# An antibody Fv against a Bacillaceae alkyl hydroperoxide reductase family protein

The target is an alkyl hydroperoxide reductase/thiol-specific antioxidant/Mal allergen protein from Bacillaceae.

Target sequence: MELRDKQHFELSTISGDETFRLLDFKGTPLVLTFWVSWCPDCERDLKIKHELAQKIPGDELQFVMIHVTGRDTSTEAGKAFMQEKGYSFLSLSDRGTQIYDAWHCMTAPTTFIMDSNLTVLGRLNDKSSFEELMTAIGKAIQ

Starting Fv, numbered sequentially along each chain: VH: QVQLVQSGAEVKKPGASVKVSCKAFGYTFTSHNIHWVRQAPGQGLEWVGWIRPKSGKTNYAQKFQGRVTMTRDTSISTAYMELSRLRSDDTAVYYCARDLGYYFALDIWGQGTMVTVSS VL: DIQMTQSPSSVSASVGDRVTIACRASESVYSMLNWYQQRPGKAPQLLIYAAKILQSGVPSRFSGSGSGTDFTLTINSLQPEDFATYYCQQSFGLHDTFGGGTKLEIK

Predicted complex (target, then binder):
Amino acid sequence: MELRDKQHFELSTISGDETFRLLDFKGTPLVLTFWVSWCPDCERDLKIKHELAQKIPGDELQFVMIHVTGRDTSTEAGKAFMQEKGYSFLSLSDRGTQIYDAWHCMTAPTTFIMDSNLTVLGRLNDKSSFEELMTAIGKAIQ
Amino acid sequence: QVQLVQSGAEVKKPGASVKVSCKAFGYTFTSHNIHWVRQAPGQGLEWVGWIRPKSGKTNYAQKFQGRVTMTRDTSISTAYMELSRLRSDDTAVYYCARDLGYYFALDIWGQGTMVTVSS
Amino acid sequence: DIQMTQSPSSVSASVGDRVTIACRASESVYSMLNWYQQRPGKAPQLLIYAAKILQSGVPSRFSGSGSGTDFTLTINSLQPEDFATYYCQQSFGLHDTFGGGTKLEIK
């Protein structure tokens, strides 16, 4: 699936010290996750992805998190969550819900699995299974 | 065609070190982790750790921290495991195995290397 | 580390029988559970990965089921070549762990 112009982004990290564009991730398959800190499904999902990221080489698969600040209790909630869990994901802050809405997310977490050319191969929601995640990852790395 | 071939049996005294090699054939060596798994005589399988050949990054079971070193030479598609300060209970067959990457299952195993530690 | 408990430790069965081997994880490993067969004097061989997917070349009489903490390996219509020790292994946690093994003896 080709990306629409509105889906492209330039977002700051949750620490505010660096910015990333979507196109900066070309060249390696990408798992892009939209999430909020208060959601039990997001907590479960990020734990799974944390374990996978520790085992899958970063040059074979990237995990990038987008904290949906407009749906969380504060703009700092995502940073606090990552610090509490000891997670080291590359984590970007949405501008409220701007990118979340542009990607047509309806729930949290919402996950997009893309190949190295940023073609979306899978879209997962809060009801999606571990097996669906692994199937989409397998297609993207293939 | 895809296979892992290990170095031959070793006999060592307590306190010595052993280095076992594992040469990969028929696939891109840097695309899969190499795990080491040991099996003492009459016992089950025990995971020792893995090495990521592209980066050299390692992950060791807690039991072996400080005694095991895993390395590789990508120019000859070979992984190595060195175990130091050997004890009699390190007597085992040592296997290397590659994983399936994103499934992390061990799909190809070497033939095993018997390491015997005796005084 | 995630502990894997395998049962029974041994089982005797006849050719043609259905055999079930159980594996339990101390915490959820989702579907990241793999099964290996080790024939006497040989290296282990992957039978099933991701709890239920048969490795290429594995006979269809082998099947796996389960998710989370409780898993089973089933052999339908046991054959003489199935005499071996079977191991489960979780691959979800940072450190892999194996079950203690189940020795399958043919009567």

Every structure here, and every call on whether binding strengthens, weakens or stays put, comes from computation rather than measurement.

## CDR-L3 and CDR-H3 around target K55

Step 1 tries VL S91L, F92M and L94V, and predicted binding drops sharply. In the starting design, the backbone of VL S91 hydrogen-bonds to target K55, VL F92 lies against target I48 and E51, and VL L94 rests on target Q54. The mutant cannot be placed on the target reliably, so we cannot say which contacts survive or which mutation is responsible. The starting Fv remains the working design.

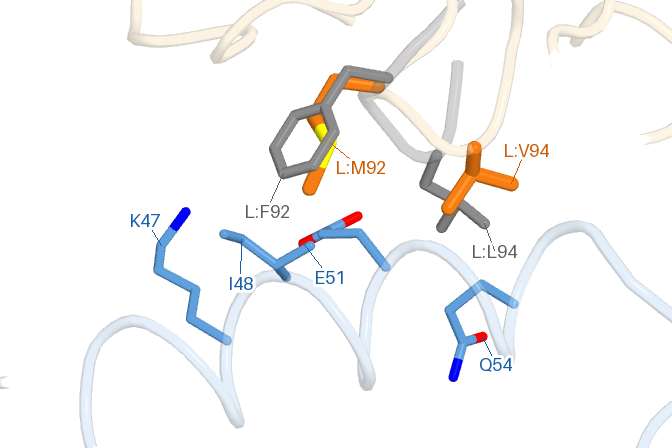
VL F92M and L94V near target K47, I48, E51 and Q54, with old side chains in gray, new ones in orange and target residues in blue. Throughout, dashed lines are the polar contacts of just the one model drawn; some don't hold up in repeat predictions, and the text doesn't count them.

Step 2 pairs VH Y102L with VL G93S, and binding is expected to increase greatly. The tyrosine lay across target M134 and G138, whereas the leucine meets target I137, plausibly a better fit for a compact aliphatic group on this nonpolar helix face. VL S93 keeps the glycine's backbone hydrogen bond to target K55 and may make the loop less flexible. The credit cannot be divided, and both mutations enter the working design.

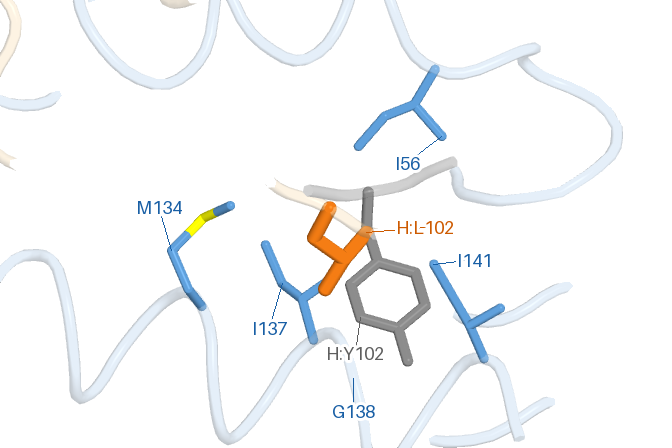
VH Y102L among target I56, M134, I137, G138 and I141.

For step 3, VH Y103F with VL S93E and L94I, the computed verdict is neutral. VH Y103 touched target F130 and M134, and phenylalanine keeps only the latter. VL E93 retains the backbone bond to target K55 but brings its negative charge close to target E51. VL I94 preserves the leucine's backbone bond to target E51 and contact with Q54, and also reaches K55. VH R52 gains a hydrogen bond to the target Q54 backbone. Gains and losses may simply cancel, and none of the three is kept.

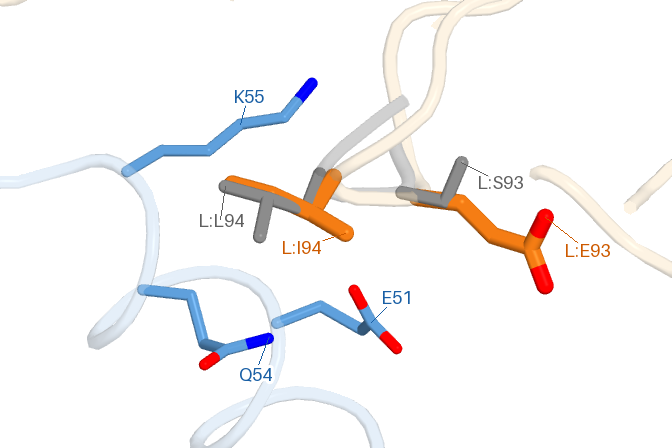
VL L94I and S93E beside target E51, Q54 and K55.

Step 4, VH F104I with VL S91E, seems to hurt badly in the prediction. VH F104 covered target K55 and I56, while the isoleucine leaves both for target M134. VL E91 still bonds to target K55 through its backbone, but its carboxylate gains no salt bridge, and VL L94 loses its backbone bond to target E51. Losing the ring or introducing an unpaired charge could each be costly. The working design stands.

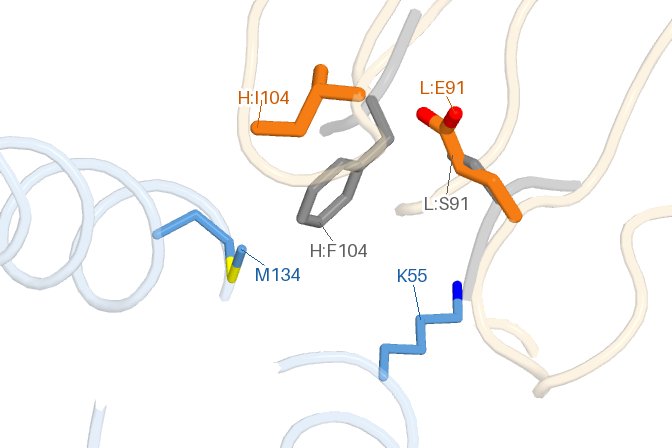
VH F104I and VL S91E with target K55 and M134, the old binder laid onto the new pose.

In step 5, VL S91T alone is predicted to benefit binding. Serine and threonine make the same backbone hydrogen bond to target K55, so the contacts do not explain the gain. Perhaps the branched side chain steadies the loop while staying small and polar, a combination that neither leucine nor glutamate offers. VL T91 is carried forward.

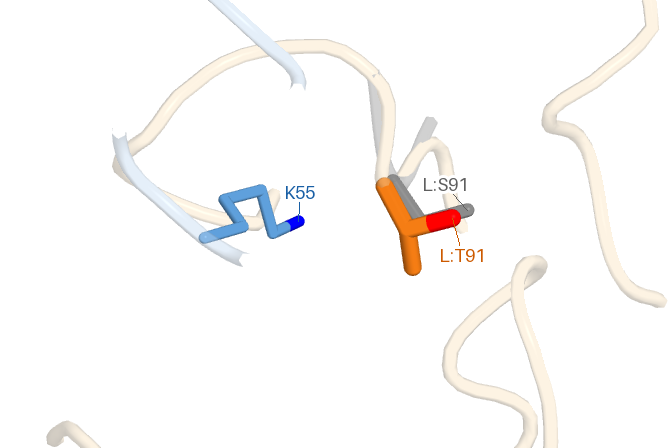
VL S91T next to target K55.

## The light chain against target I48, E51 and F130

Upon VL F92I, in step 6, the complex is predicted to form far less readily. The phenylalanine lay along target I48 and E51, and the isoleucine gives up both to touch target F130. VH Y103 also loses target F130, and VL L94 loses its backbone bond to target E51. A shorter, β-branched side chain probably cannot span the surface the ring covered, and seems to unsettle its neighbours too. VL F92 stays.

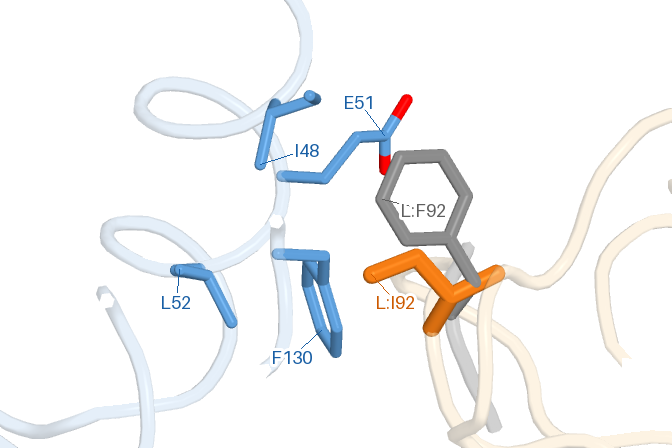
VL F92I among target I48, E51, L52 and F130.

Step 7 introduces VL S31H and L94H, and modelled binding falls steeply. VL S31 hydrogen-bonded to target E131, whereas the histidine presses against target F130, E131 and M134 without that bond. VL H94 keeps the leucine's contacts and adds a hydrogen bond to target E51. Elsewhere, VH K54 gains a salt bridge to target D59, VL M32 reaches target M134, and VL F92 picks up target F130 as VH Y103 loses it. So many added contacts make the result hard to explain, though crowding the target glutamate while removing its polar partner may contribute. Neither histidine is kept.

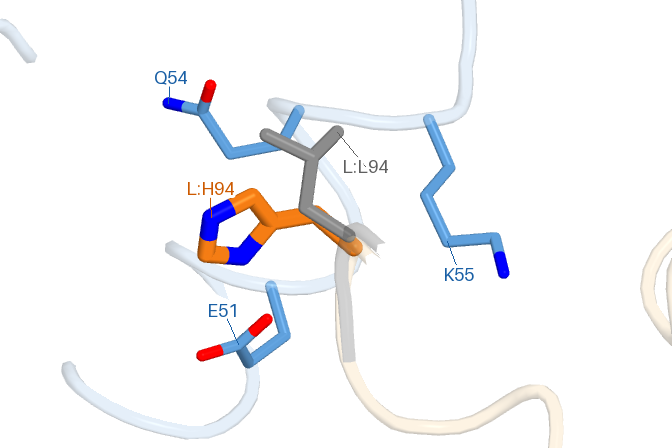
VL L94H alongside target E51, Q54 and K55.

## Charges and rings between the two target helices

With VH N33E, VH D99V and VL D96E together in step 8, binding is expected to rise above that of the working design. VL E96 maintains the aspartate's salt bridge to target K55, now with a longer reach. VH E33 just grazes the same lysine, where the asparagine had no steady contact. VH position 99 makes no steady target contact before or after. VL L94 loses its backbone bond to target E51, and VH L102 loses a contact it had with target M134. The rearranged acids may suit the lysine's positive charge better, but no single mutation can claim the gain. All three are carried forward.

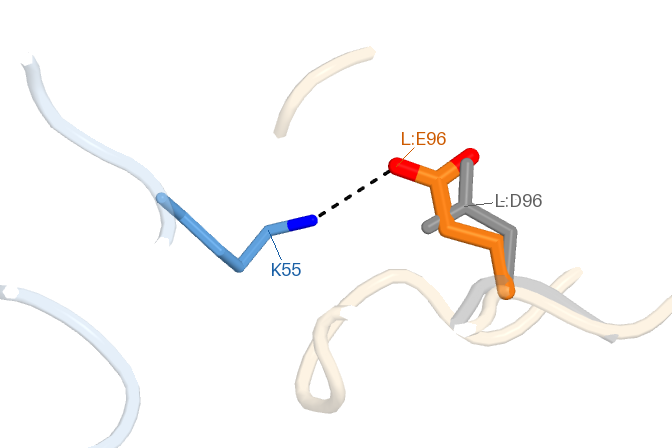
VL D96E with target K55.

Step 9 combines VH L102I and VL Y30W, and the predicted effect is neutral. The isoleucine keeps target I137 and adds M134. The tryptophan keeps the tyrosine's contacts with target I48 and F130 and extends to R44. VL M32 gains target M134 and VL L94 gains target K55, while VH Y103 loses target F130. Both sites appear to tolerate a related side chain, but the wider footprint brings no clear return, and the pair is left out.

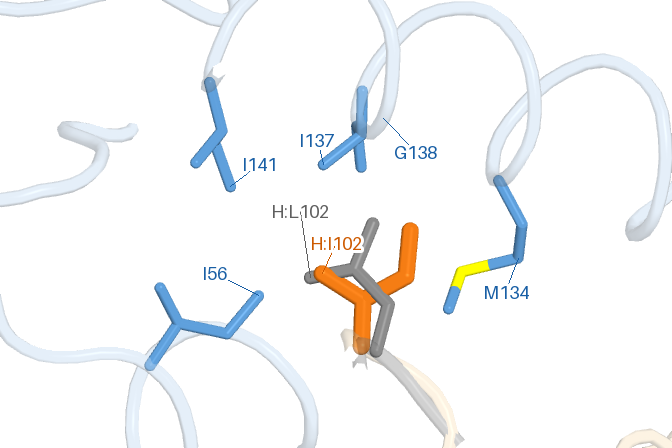
VH L102I with target I56, M134, I137, G138 and I141.

Step 10 makes VH F104D, VL F92N and VL E96Y, which together appear to do severe damage to predicted binding. VH D104 forms a salt bridge with target K55 in place of the ring's cover over K55 and I56. VL N92 only brushes target E51 and K55, abandoning I48, and VL Y96 exchanges a salt bridge for a glancing contact with the lysine. Also gone are the VL E27 salt bridge to target K47 and the VL S93 backbone bond to target K55. The new ion pair apparently cannot repay these losses, and the working design is unchanged.

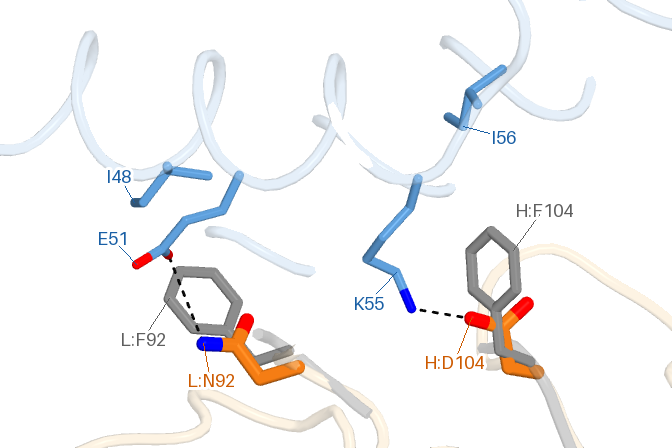
VL F92N and VH F104D near target I48, E51, K55 and I56.

In step 11, VH F104L with VL F92Y is predicted to be strongly detrimental. The leucine still meets target K55 but no longer I56, which VH L102 now touches. The tyrosine keeps the phenylalanine's contacts with target I48 and E51. The missing VH ring is a natural suspect, given steps 4 and 10, but it has not been replaced on its own, and the added hydroxyl could also be poorly accommodated. Both phenylalanines remain.

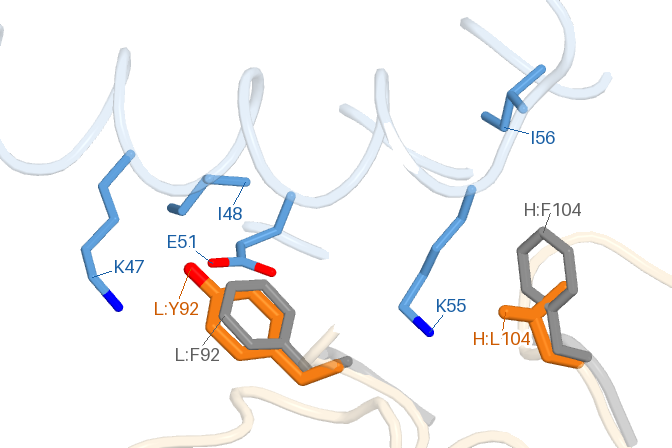
VL F92Y and VH F104L with target K47, I48, E51, K55 and I56.

With VL F92M alone, in step 12, the modelled complex forms about as readily as before. Methionine holds target I48 and E51 and adds F130, which VH Y103 gives up. Set beside the isoleucine of step 6, this suggests that reach and shape matter more here than aromaticity. It also hints that the loss in step 1 involves the other mutations, although the background now differs. The working design keeps VL F92.

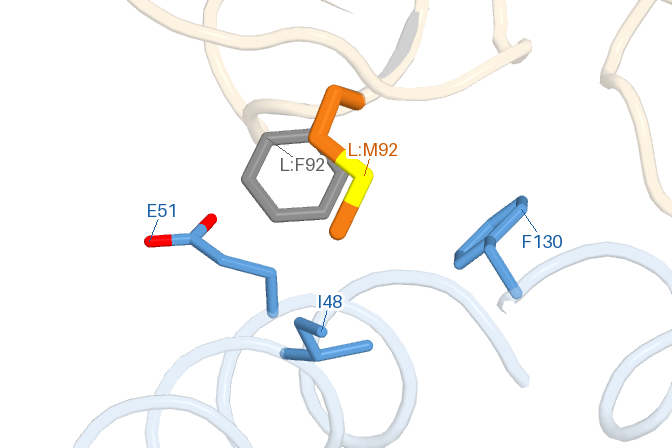
VL F92M against target I48, E51 and F130.

## The surrounding loops and polar contacts

Step 13 tries VH K54P and VL M32Y, and computed binding drops a long way. VH K54 formed a salt bridge with target D59, and VL M32 sat against target F130. No trustworthy arrangement of the mutant complex emerges, so the cause is uncertain. Proline removes the charge and constrains the backbone, while tyrosine may be too bulky for the methionine's place. Neither is adopted.

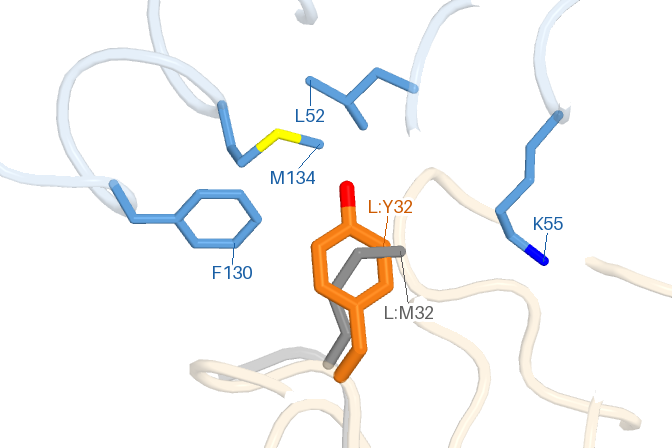
VL M32Y near target L52, K55, F130 and M134.

After VL S93N in step 14, binding is expected to stay level. The hydrogen bond to target K55 persists, as it does with glycine, serine and glutamate, which makes sense for a bond made by the main chain. VL L94 gains a contact with the same lysine, to no evident benefit. VL S93 is retained.

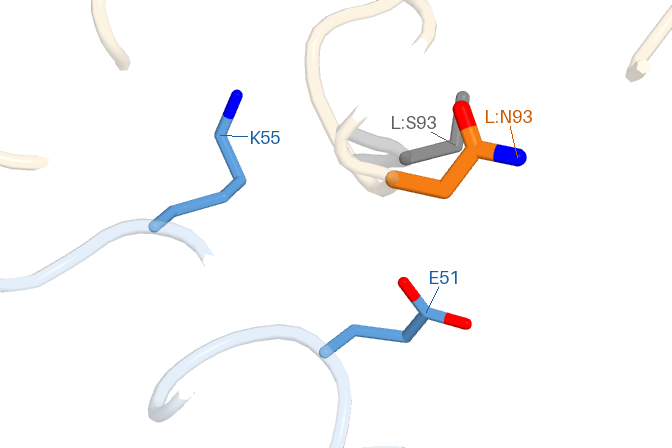
VL S93N beside target E51 and K55.

For VH E33D, in step 15, the computed verdict is neutral. The shorter acid loses the glutamate's faint contact with target K55, while VL L94 recovers its backbone bond to target E51. Direct contact from VH position 33 thus seems to matter little, though both residues carry a charge that could act at a distance. VH E33 stays.

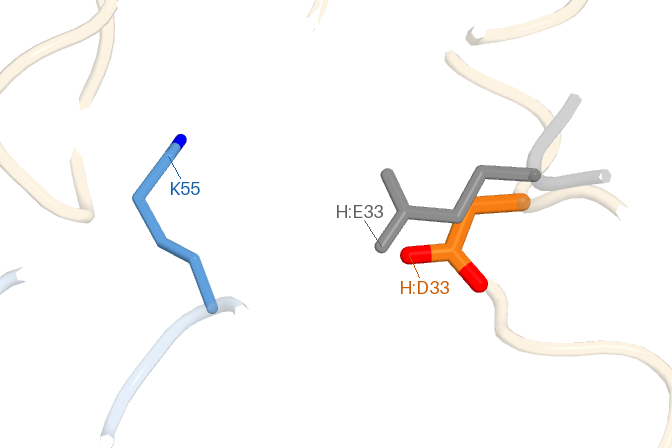
VH E33D with target K55.

Step 16, VL E27Y, seems to do essentially nothing to predicted binding. The glutamate formed a salt bridge with target K47, and the tyrosine finds no lasting partner on the target. That bridge is probably worth little, as is common for ion pairs that compete with water. The mutation is not kept.

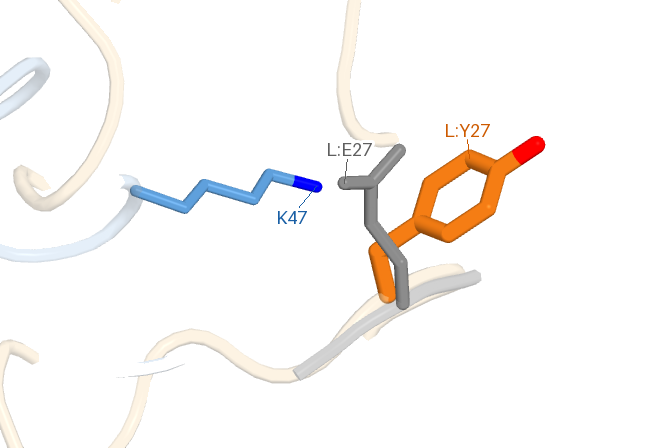
VL E27Y near target K47.

## The interface as a whole

The best design overall is the working design reached in step 8, predicted to bind far better than the start. It carries VH N33E, D99V and Y102L, and VL S91T, G93S and D96E.

Its sequence: VH: QVQLVQSGAEVKKPGASVKVSCKAFGYTFTSHEIHWVRQAPGQGLEWVGWIRPKSGKTNYAQKFQGRVTMTRDTSISTAYMELSRLRSDDTAVYYCARVLGLYFALDIWGQGTMVTVSS VL: DIQMTQSPSSVSASVGDRVTIACRASESVYSMLNWYQQRPGKAPQLLIYAAKILQSGVPSRFSGSGSGTDFTLTINSLQPEDFATYYCQQTFSLHETFGGGTKLEIK

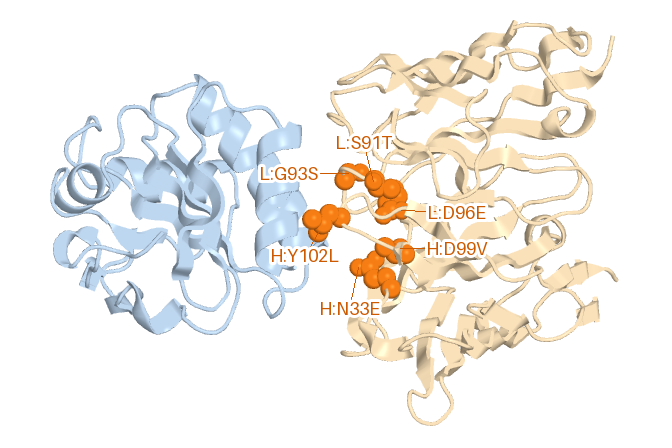
The whole final complex, with the target in pale blue, the binder in pale orange and side chains that differ from the start as orange spheres.

The predictions favor a binder built around target K55. That lysine takes backbone hydrogen bonds from VL positions 91 and 93, a salt bridge from an acid at VL 96, and cover from VH F104, whose ring also reaches target I56. Threonine is preferred to serine at VL 91, while serine or asparagine serves at VL 93. Nearby, VH R52 bonds to the target backbone at Q54 and K55, VL L94 rests on target Q54, and VH K54 pairs with target D59.

On the nonpolar surface, the favored designs put phenylalanine or methionine at VL 92 against target I48, leucine or isoleucine at VH 102 against target I137, and aromatic rings at VL 30 and VH 103. VL M32 meets target F130, and the small VL S31 bonds to target E131.

The clearest thing to avoid is isoleucine at VL 92. The predictions also disfavor variants that replace VH F104, put a long side chain at VL 91, or add bulk at VL 31 or 32, though that evidence comes only from combined mutations. Extra contacts alone do not reliably raise predicted binding, so the priority is to preserve the fit around target K55 and the hydrophobic surface beside it.